Side-chain choices for a nanobody against a YafQ family toxin

A phenylalanine stands out on one helix of the target, an oily aromatic ring in a stretch of sequence rich in charged residues. The protein is a bacterial YafQ family toxin from a type II toxin-antitoxin system, and the binder is a nanobody of 119 residues. Every structure and binding verdict here is computed, and none is measured.

Target sequence: MLTPEKSTQFKRDQRKAEKQGKDFAKLRDVIKLLLEEKPLPQKCVDHLLSGNWKGYRDCHIENDWVLIYKIDKSQKVLLLQRLGSHAELFG

Starting nanobody: QLQLQESGPGLVKPSETLSLTCTVSGGSVSELFYIWGWIRQPPGKGLEWIGHIYNGRFTYYEPSLENRVTISVDTSKNQFSLKLSSVTAADTAVYYCAREDLFGPTEHRGQGTLVTVSS

Predicted starting complex, target first:
Amino acid sequence: MLTPEKSTQFKRDQRKAEKQGKDFAKLRDVIKLLLEEKPLPQKCVDHLLSGNWKGYRDCHIENDWVLIYKIDKSQKVLLLQRLGSHAELFG
Amino acid sequence: QLQLQESGPGLVKPSETLSLTCTVSGGSVSELFYIWGWIRQPPGKGLEWIGHIYNGRFTYYEPSLENRVTISVDTSKNQFSLKLSSVTAADTAVYYCAREDLFGPTEHRGQGTLVTVSS
Repeated sequence: MLTPEKSTQFKRDQRKAEKQGKDFAKLRDVIKLLLEEKPLPQKCVDHLLSGNWKGYRDCHIENDWVLIYKIDKSQKVLLLQRLGSHAELFG
Repeated sequence: QLQLQESGPGLVKPSETLSLTCTVSGGSVSELFYIWGWIRQPPGKGLEWIGHIYNGRFTYYEPSLENRVTISVDTSKNQFSLKLSSVTAADTAVYYCAREDLFGPTEHRGQGTLVTVSS
């Protein structure tokens, strides 16, 4: 089982999502699967990123609510890098 | 039903170490998505955050207290603890243990225990 770590930007993104009233039960369901190293449901559209995000993955918590993360298998860490809409993360 | 209960001496002499234990029932200190922390309220003042621990190993402390505070977990007893060294009268407060959601706003807090620093 991996250990979650939040980036500084993720902490800010999380506080913004809390103020927006996002459904954190959905986020926890996805993170639980990631911590257990289980496959995500197809609807999450989990995939590798490229360019400036090389080495990171993108998955959808909801249609326009995205988690950017990275798994360090040697340290057994799930790095939670960003959380937000496509516009916020890629715009 | 999650319950948090503080225990430890109510009176501590100046320069000694304040030591408190939080016993968790109806939940586990090893559960995912929670941080386990300590807060205090000095007489006539607001709540002050002391620090917290995640996964029994990742600690974060209030910077002004950082050099005097240790938070640790004993998974076999389902407990977490606070040690605050070199206490003075300024450390007299009601101390609360708490569980916070790592990915949400929910907090569960114990009843609190008064610790008085006095000769």

Residues are numbered sequentially along each chain, without an antibody numbering scheme, and CDR1, CDR2 and CDR3 are the nanobody's variable loops. Each mutant is made from the best design so far, called the incumbent, and compared with it.

The first mutant carries Y54->R in CDR2. The starting design cannot be placed on the target with confidence, so the tyrosine's partners are unknown. Swap in arginine and the nanobody ends up a weaker predicted binder. Its placement is also uncertain, leaving only a hint that a flexible, charged side chain is a poor substitute for the ring.

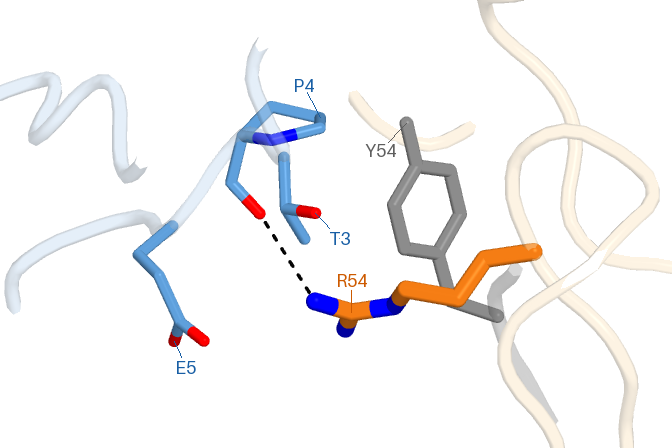
Y54->R is shown near target T3, P4 and E5, with the old side chain gray, the new one orange and target residues blue. Each close-up shows one of several predicted models, with close polar atoms joined by dashes; the description keeps to bonds found in a majority of the models.

Y54->L exchanges the same tyrosine for a branched hydrocarbon. Looking at this replacement, the computed binding verdict is unfavorable. No dependable contacts emerge, but the result suggests that being hydrophobic is not enough at this position.

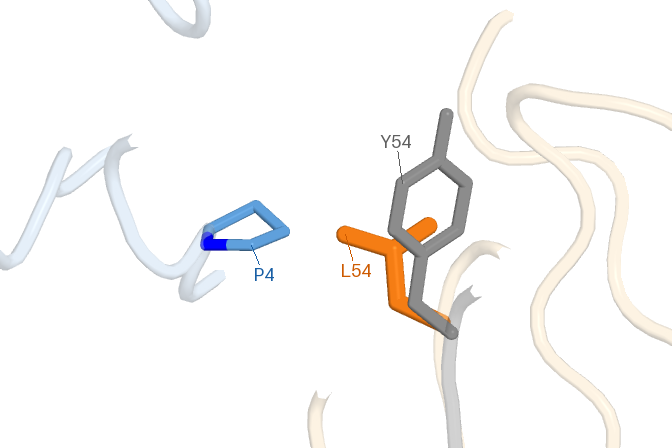
Y54->L is shown near target P4, with the old binder laid onto the new pose.

R57->H puts a shorter, mostly neutral side chain in place of a CDR2 arginine whose contacts are unknown. On evaluation, this mutant is predicted to bind about as strongly as the incumbent. Its position on the target stays unresolved, and although the charge seems to matter little, arginine is retained.

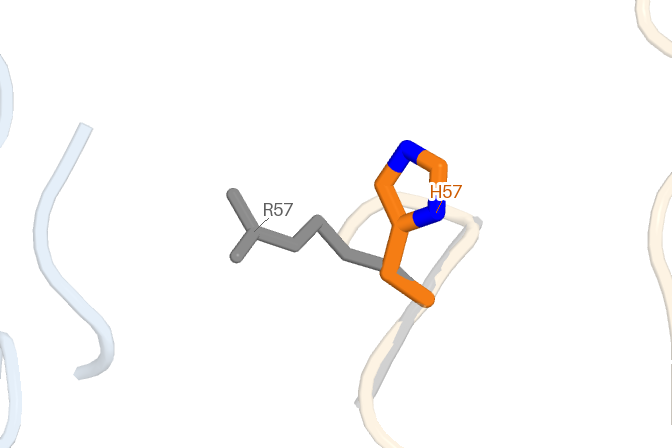
R57->H is shown with the old binder laid onto the new pose and no target residue close enough to draw.

P105->L moves to CDR3, replacing a proline that has no reliably assigned partners. With leucine swapped in, predicted binding is weaker. There is no trustworthy interface to inspect, but proline restricts the backbone, and removing it may loosen the loop.

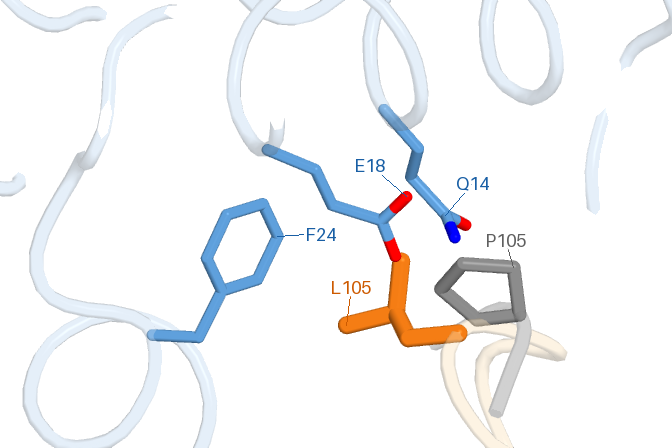
P105->L is shown near target Q14, E18 and F24, with the old binder fitted to the new pose.

F58->Y adds a hydroxyl to a CDR2 ring whose surroundings are uncertain. Here the predicted verdict is neutral. The complex remains poorly defined and the added polar group brings no apparent benefit, so phenylalanine stays.

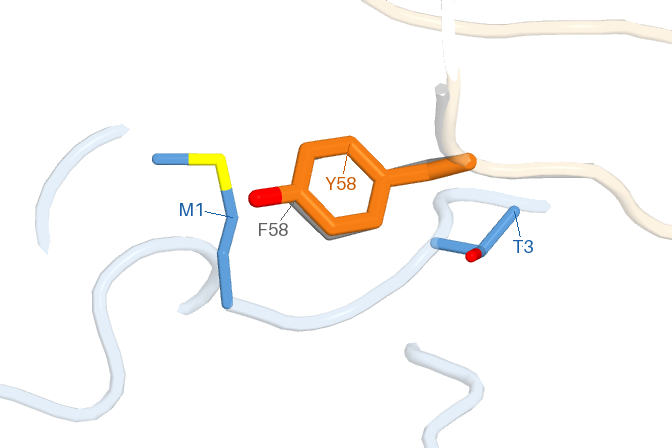
F58->Y appears beside target M1 and T3, with the old binder fitted to the new pose.

I35->L shifts the branch point of a CDR1 side chain with no established contacts. Once evaluated, the mutant is expected to bind much like the incumbent. It has no settled pose either. The similar size and chemistry of the two residues probably account for the tie, and isoleucine is kept.

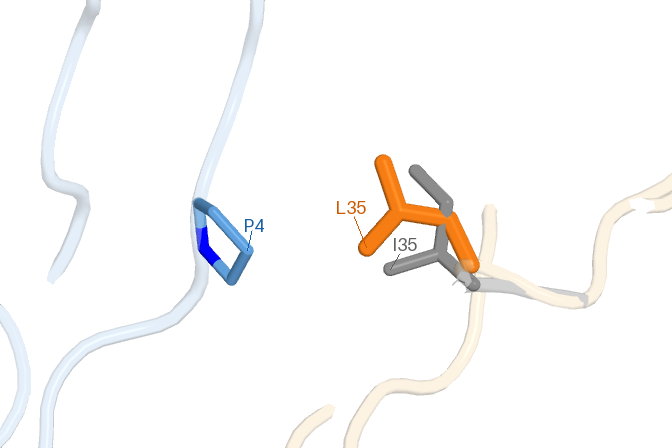
I35->L appears near target P4, with the old binder superimposed on the new pose.

P105->N gives the CDR3 proline, still without known partners, a small polar substitute. Swap in asparagine and modelled binding weakens. No contacts can be trusted, but with both a polar and an oily residue falling short, the loss of proline itself looks like the cause.

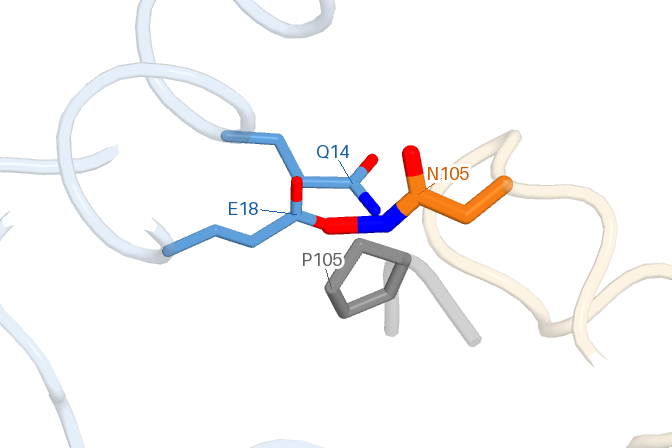
P105->N appears near target Q14 and E18, with the old binder superimposed on the new pose.

F103->W enlarges a CDR3 aromatic residue whose place on the target is undetermined. For this replacement, the computed verdict is neutral, and phenylalanine remains. The mutant is no easier to place, so the tie says little about how much room the ring has.

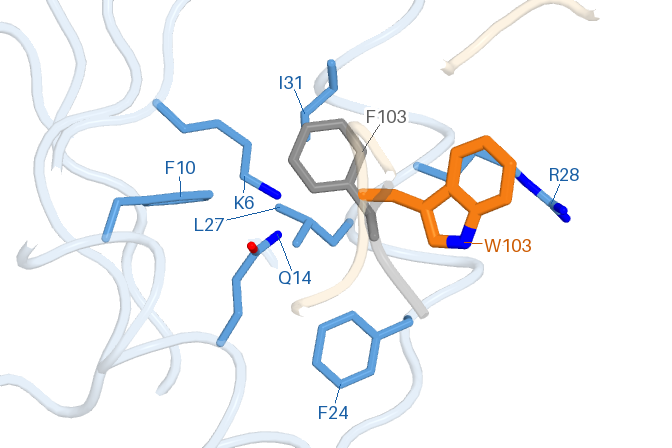
F103->W is shown among target residues including Q14, F24, L27, R28 and I31.

P105->Y puts a large aromatic side chain at the proline position, whose contacts remain undefined. On evaluation, the mutant is predicted to bind more weakly than the incumbent. Its pose is unreliable, but extra surface apparently cannot make up for proline's shape or stiffness.

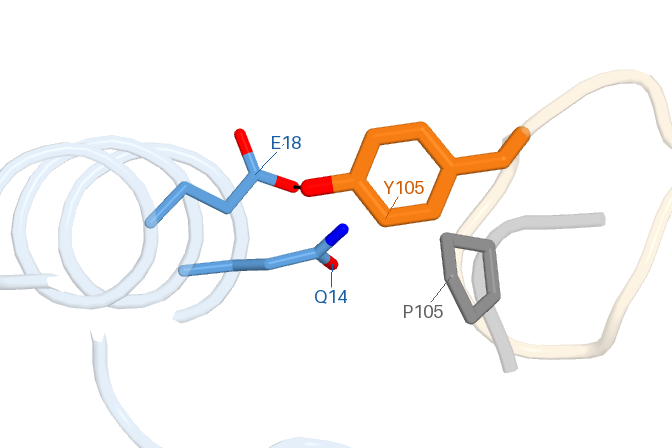
P105->Y is shown near target Q14 and E18, with the old binder laid onto the new pose.

G104->T replaces a flexible CDR3 glycine, also without assigned partners, in the still unchanged starting design. Swap in threonine and the nanobody ends up a stronger predicted binder, becoming the incumbent. The complex can now be modelled confidently: T104 makes a backbone hydrogen bond to target K6 and rests against target F24, the helical phenylalanine. Threonine branches close to the backbone, so it probably steadies the loop while offering the ring a small surface to meet.

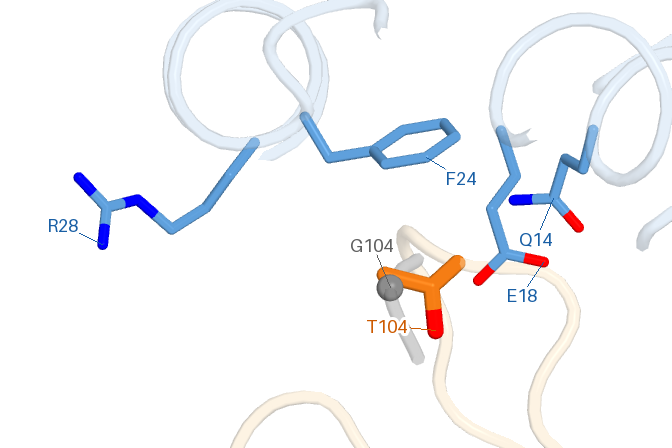
G104->T is shown with target Q14, E18, F24 and R28.

Y54->R is now made in the incumbent carrying T104, where the tyrosine lies against target P4 and L35. Looking at arginine in this setting, the predicted verdict is unfavorable. The nanobody no longer has a dependable pose. Proline and leucine present a nonpolar patch, which likely suits a flat ring better than a charge that prefers water.

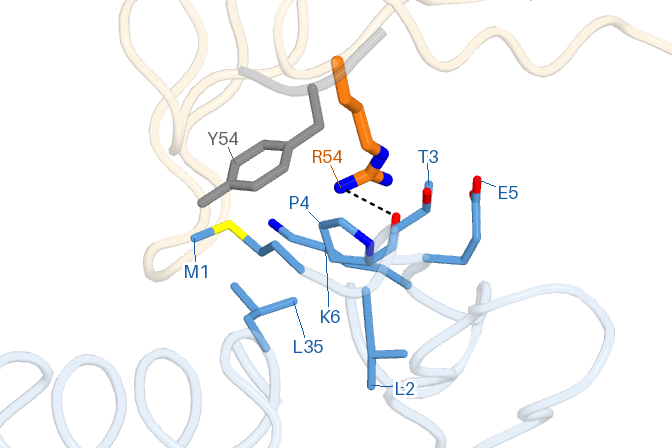
Y54->R is shown with target M1 through K6 and L35.

D101->R reverses the charge of a CDR3 residue that makes a backbone hydrogen bond to target K6. Evaluated against the incumbent, this mutant is predicted to bind more strongly, so R101 is carried forward with T104. The bond to K6 persists. Binder F103 gains contact with target L27 but loses target I31 and a backbone hydrogen bond to target Q14, while binder L102 stops leaning on K6. The loop seems to resettle, though these shifts do not clearly explain the gain.

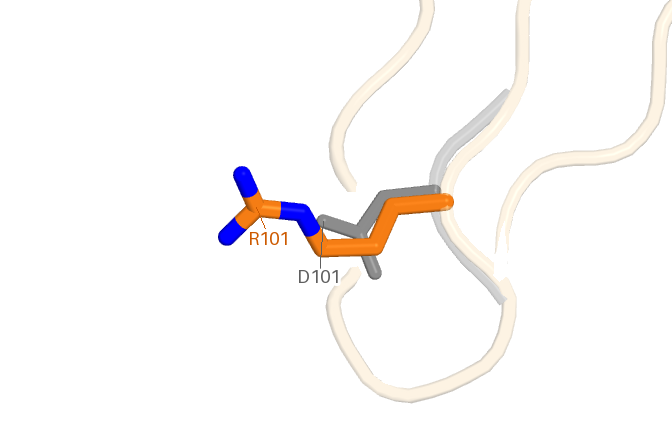
D101->R is shown with no target residue near enough to draw.

F33->Y adds a hydroxyl to the CDR1 ring that lies against target R28 and K32. With tyrosine swapped in, the nanobody is a weaker predicted binder. The ring keeps K32 but trades R28 for target L35. Binder Y54 moves from L35 to target T3, binder L102 gains target K6 and I31, and binder F58 and F103 lose target M1 and L27, respectively. Arginine and lysine have hydrocarbon stems that can support a plain ring, and the hydroxyl may push it out of that seat, disturbing the wider interface.

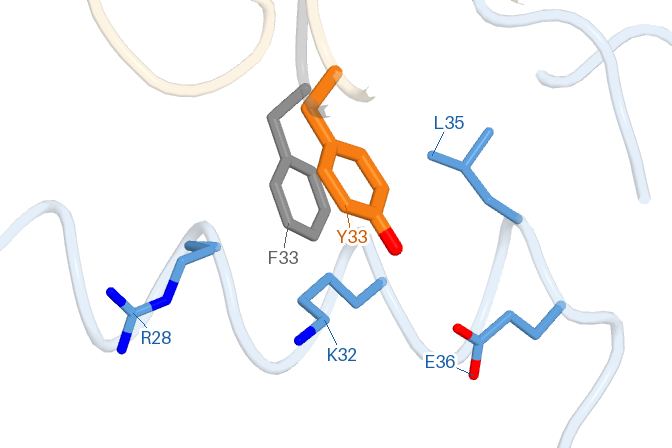
F33->Y is shown with target R28, K32, L35 and E36.

P105->Q replaces a proline that now nestles among target Q14, R15, E18 and F24. For glutamine, the computed binding verdict is strongly unfavorable. The mutant cannot be positioned reliably. As with leucine, asparagine and tyrosine, the likely problem is the loss of a compact ring that both shapes CDR3 and fits against the target's helices.

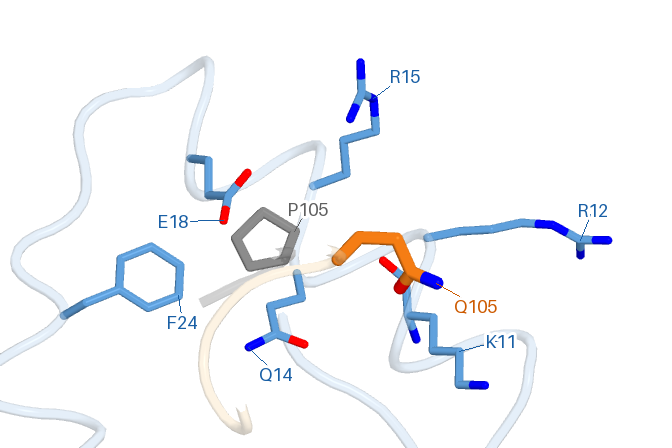
P105->Q is shown among target residues including Q14, R15, E18 and F24.

F103->W is made with T104 and R101 present, where the phenylalanine touches target F24, L27 and R28. On evaluation, this mutant is predicted to bind more weakly than the incumbent. Tryptophan keeps L27 and R28 but loses F24. Binder F33 picks up target L35 as binder Y54 loses it, and binder F58 leaves target M1. Binder L102 gains target I31 and a backbone hydrogen bond to target K6. The larger ring may fit awkwardly, a cost that the poorly defined starting complex could have hidden.

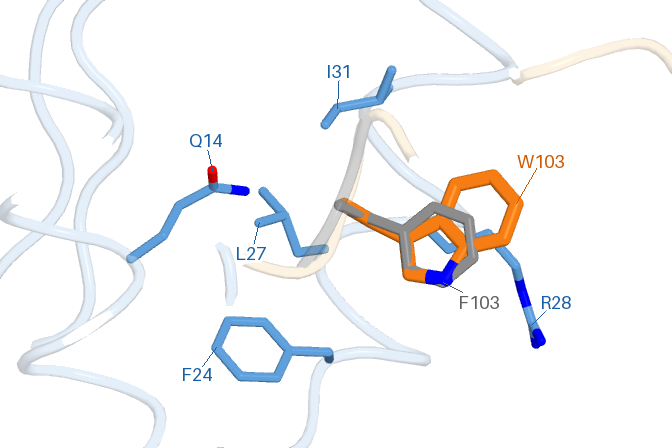
F103->W is shown with target Q14, F24, L27, R28 and I31.

L102->E puts a negative charge where a CDR3 leucine touches target P4 and makes a backbone hydrogen bond to target Q14. Swap in glutamate and predicted binding becomes far weaker. No credible pose remains. A carboxylate is costly to strip of water, and the nonpolar surface around P4 probably offers little in return.

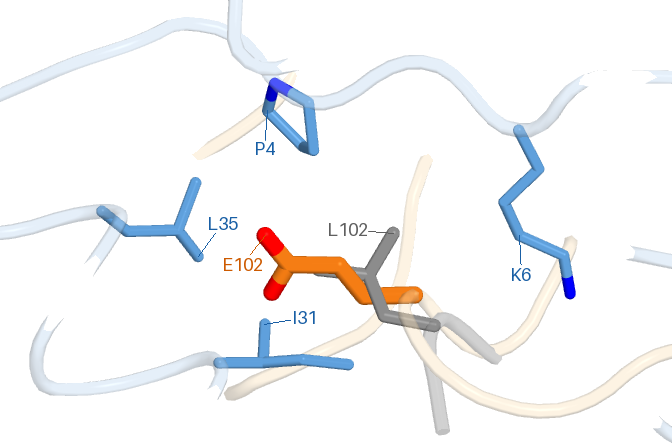
L102->E is shown near target P4, K6, I31 and L35, with the mutant laid onto the earlier design's pose.

F103->Y adds a hydroxyl to the ring seated against target F24, L27 and R28. Looking at this replacement, the predicted verdict is strongly favorable, and Y103 joins R101 and T104 in the incumbent. Tyrosine touches the same residues, so the contacts alone do not explain the large gain. It plausibly preserves the fit that tryptophan disturbs while presenting a polar tip to water or nearby polar groups, although no new hydrogen bond is identified.

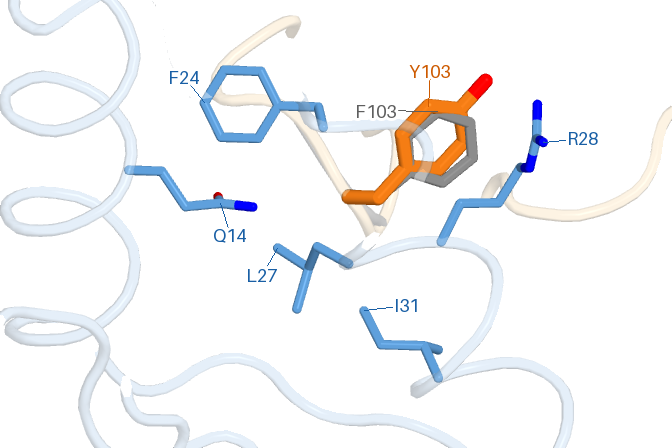
F103->Y is shown with target Q14, F24, L27, R28 and I31.

R101->D restores the starting aspartate where arginine makes its backbone hydrogen bond to target K6. Evaluated with Y103 in place, the mutant is expected to bind far more weakly, so arginine stays. Aspartate makes the same bond, which again leaves the difference unexplained. Both directions of the exchange favor arginine, perhaps through loop shape or the balance of charge beside binder E100.

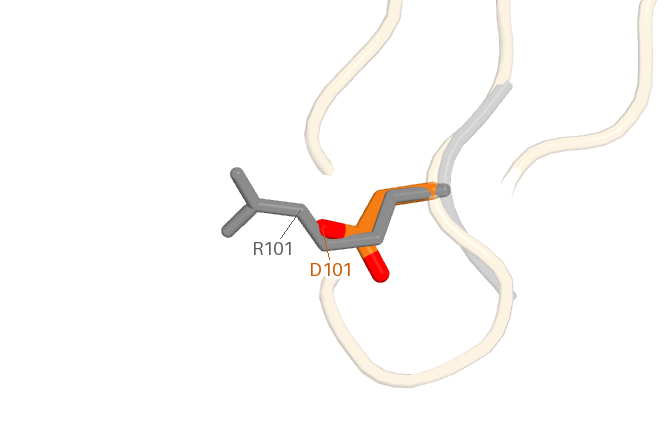
R101->D is shown without target residues, as none lies close enough.

Y54->I places a branched aliphatic side chain where the CDR2 tyrosine meets target P4 and L35. Swap in isoleucine and the nanobody ends up a much weaker predicted binder. Its placement becomes uncertain. Taken with the arginine and leucine results, this suggests that the patch needs tyrosine's reach or flat face.

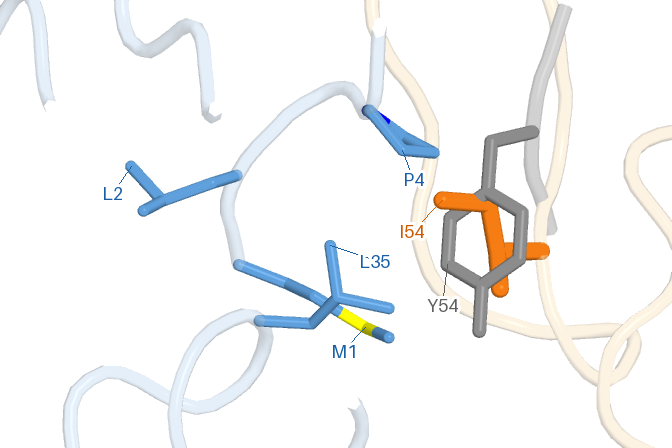
Y54->I is shown with target M1, L2, P4 and L35.

The best design of the series carries D101->R + F103->Y + G104->T, all in CDR3. It has a confidently modelled interface and is predicted to bind far better than the starting nanobody.

Final nanobody: QLQLQESGPGLVKPSETLSLTCTVSGGSVSELFYIWGWIRQPPGKGLEWIGHIYNGRFTYYEPSLENRVTISVDTSKNQFSLKLSSVTAADTAVYYCARERLYTPTEHRGQGTLVTVSS

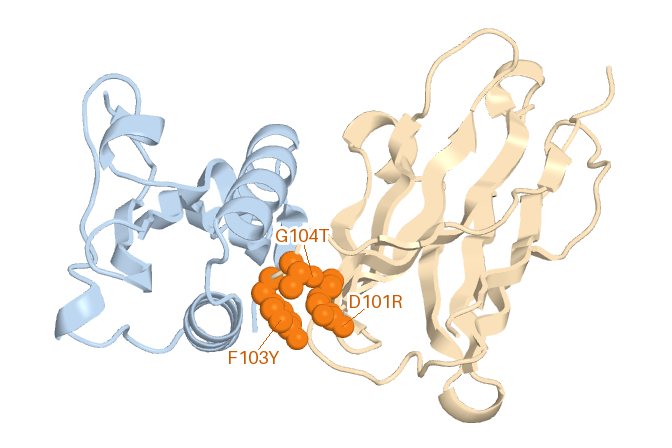
The whole final complex is shown with the target pale blue, the binder pale orange and the side chains from D101->R + F103->Y + G104->T as orange spheres.

Against this target, the predictions favor a well-shaped CDR3 gathered around target F24: tyrosine at 103, also reaching target L27 and R28, threonine at 104, and proline at 105 against target Q14, R15 and E18. Backbone hydrogen bonds tie the loop to target K6 and Q14, and binder E100 forms salt bridges with target K6 and K11, though no mutant tests that glutamate. Arginine is preferred to aspartate at binder position 101, and nonpolar leucine to glutamate at 102.

Outside CDR3, the predictions favor phenylalanine at binder position 33 against target R28 and K32, and tyrosine at 54 over target P4 and L35. Binder H52, F58 and Y60 extend the modelled interface along the target's N-terminal stretch, with their individual contributions unresolved. The replacements to avoid, by these predictions, are those that remove the proline at 105, put an aliphatic or charged residue at 54, bring an acid to 102, add a hydroxyl at 33 or enlarge 103 to tryptophan.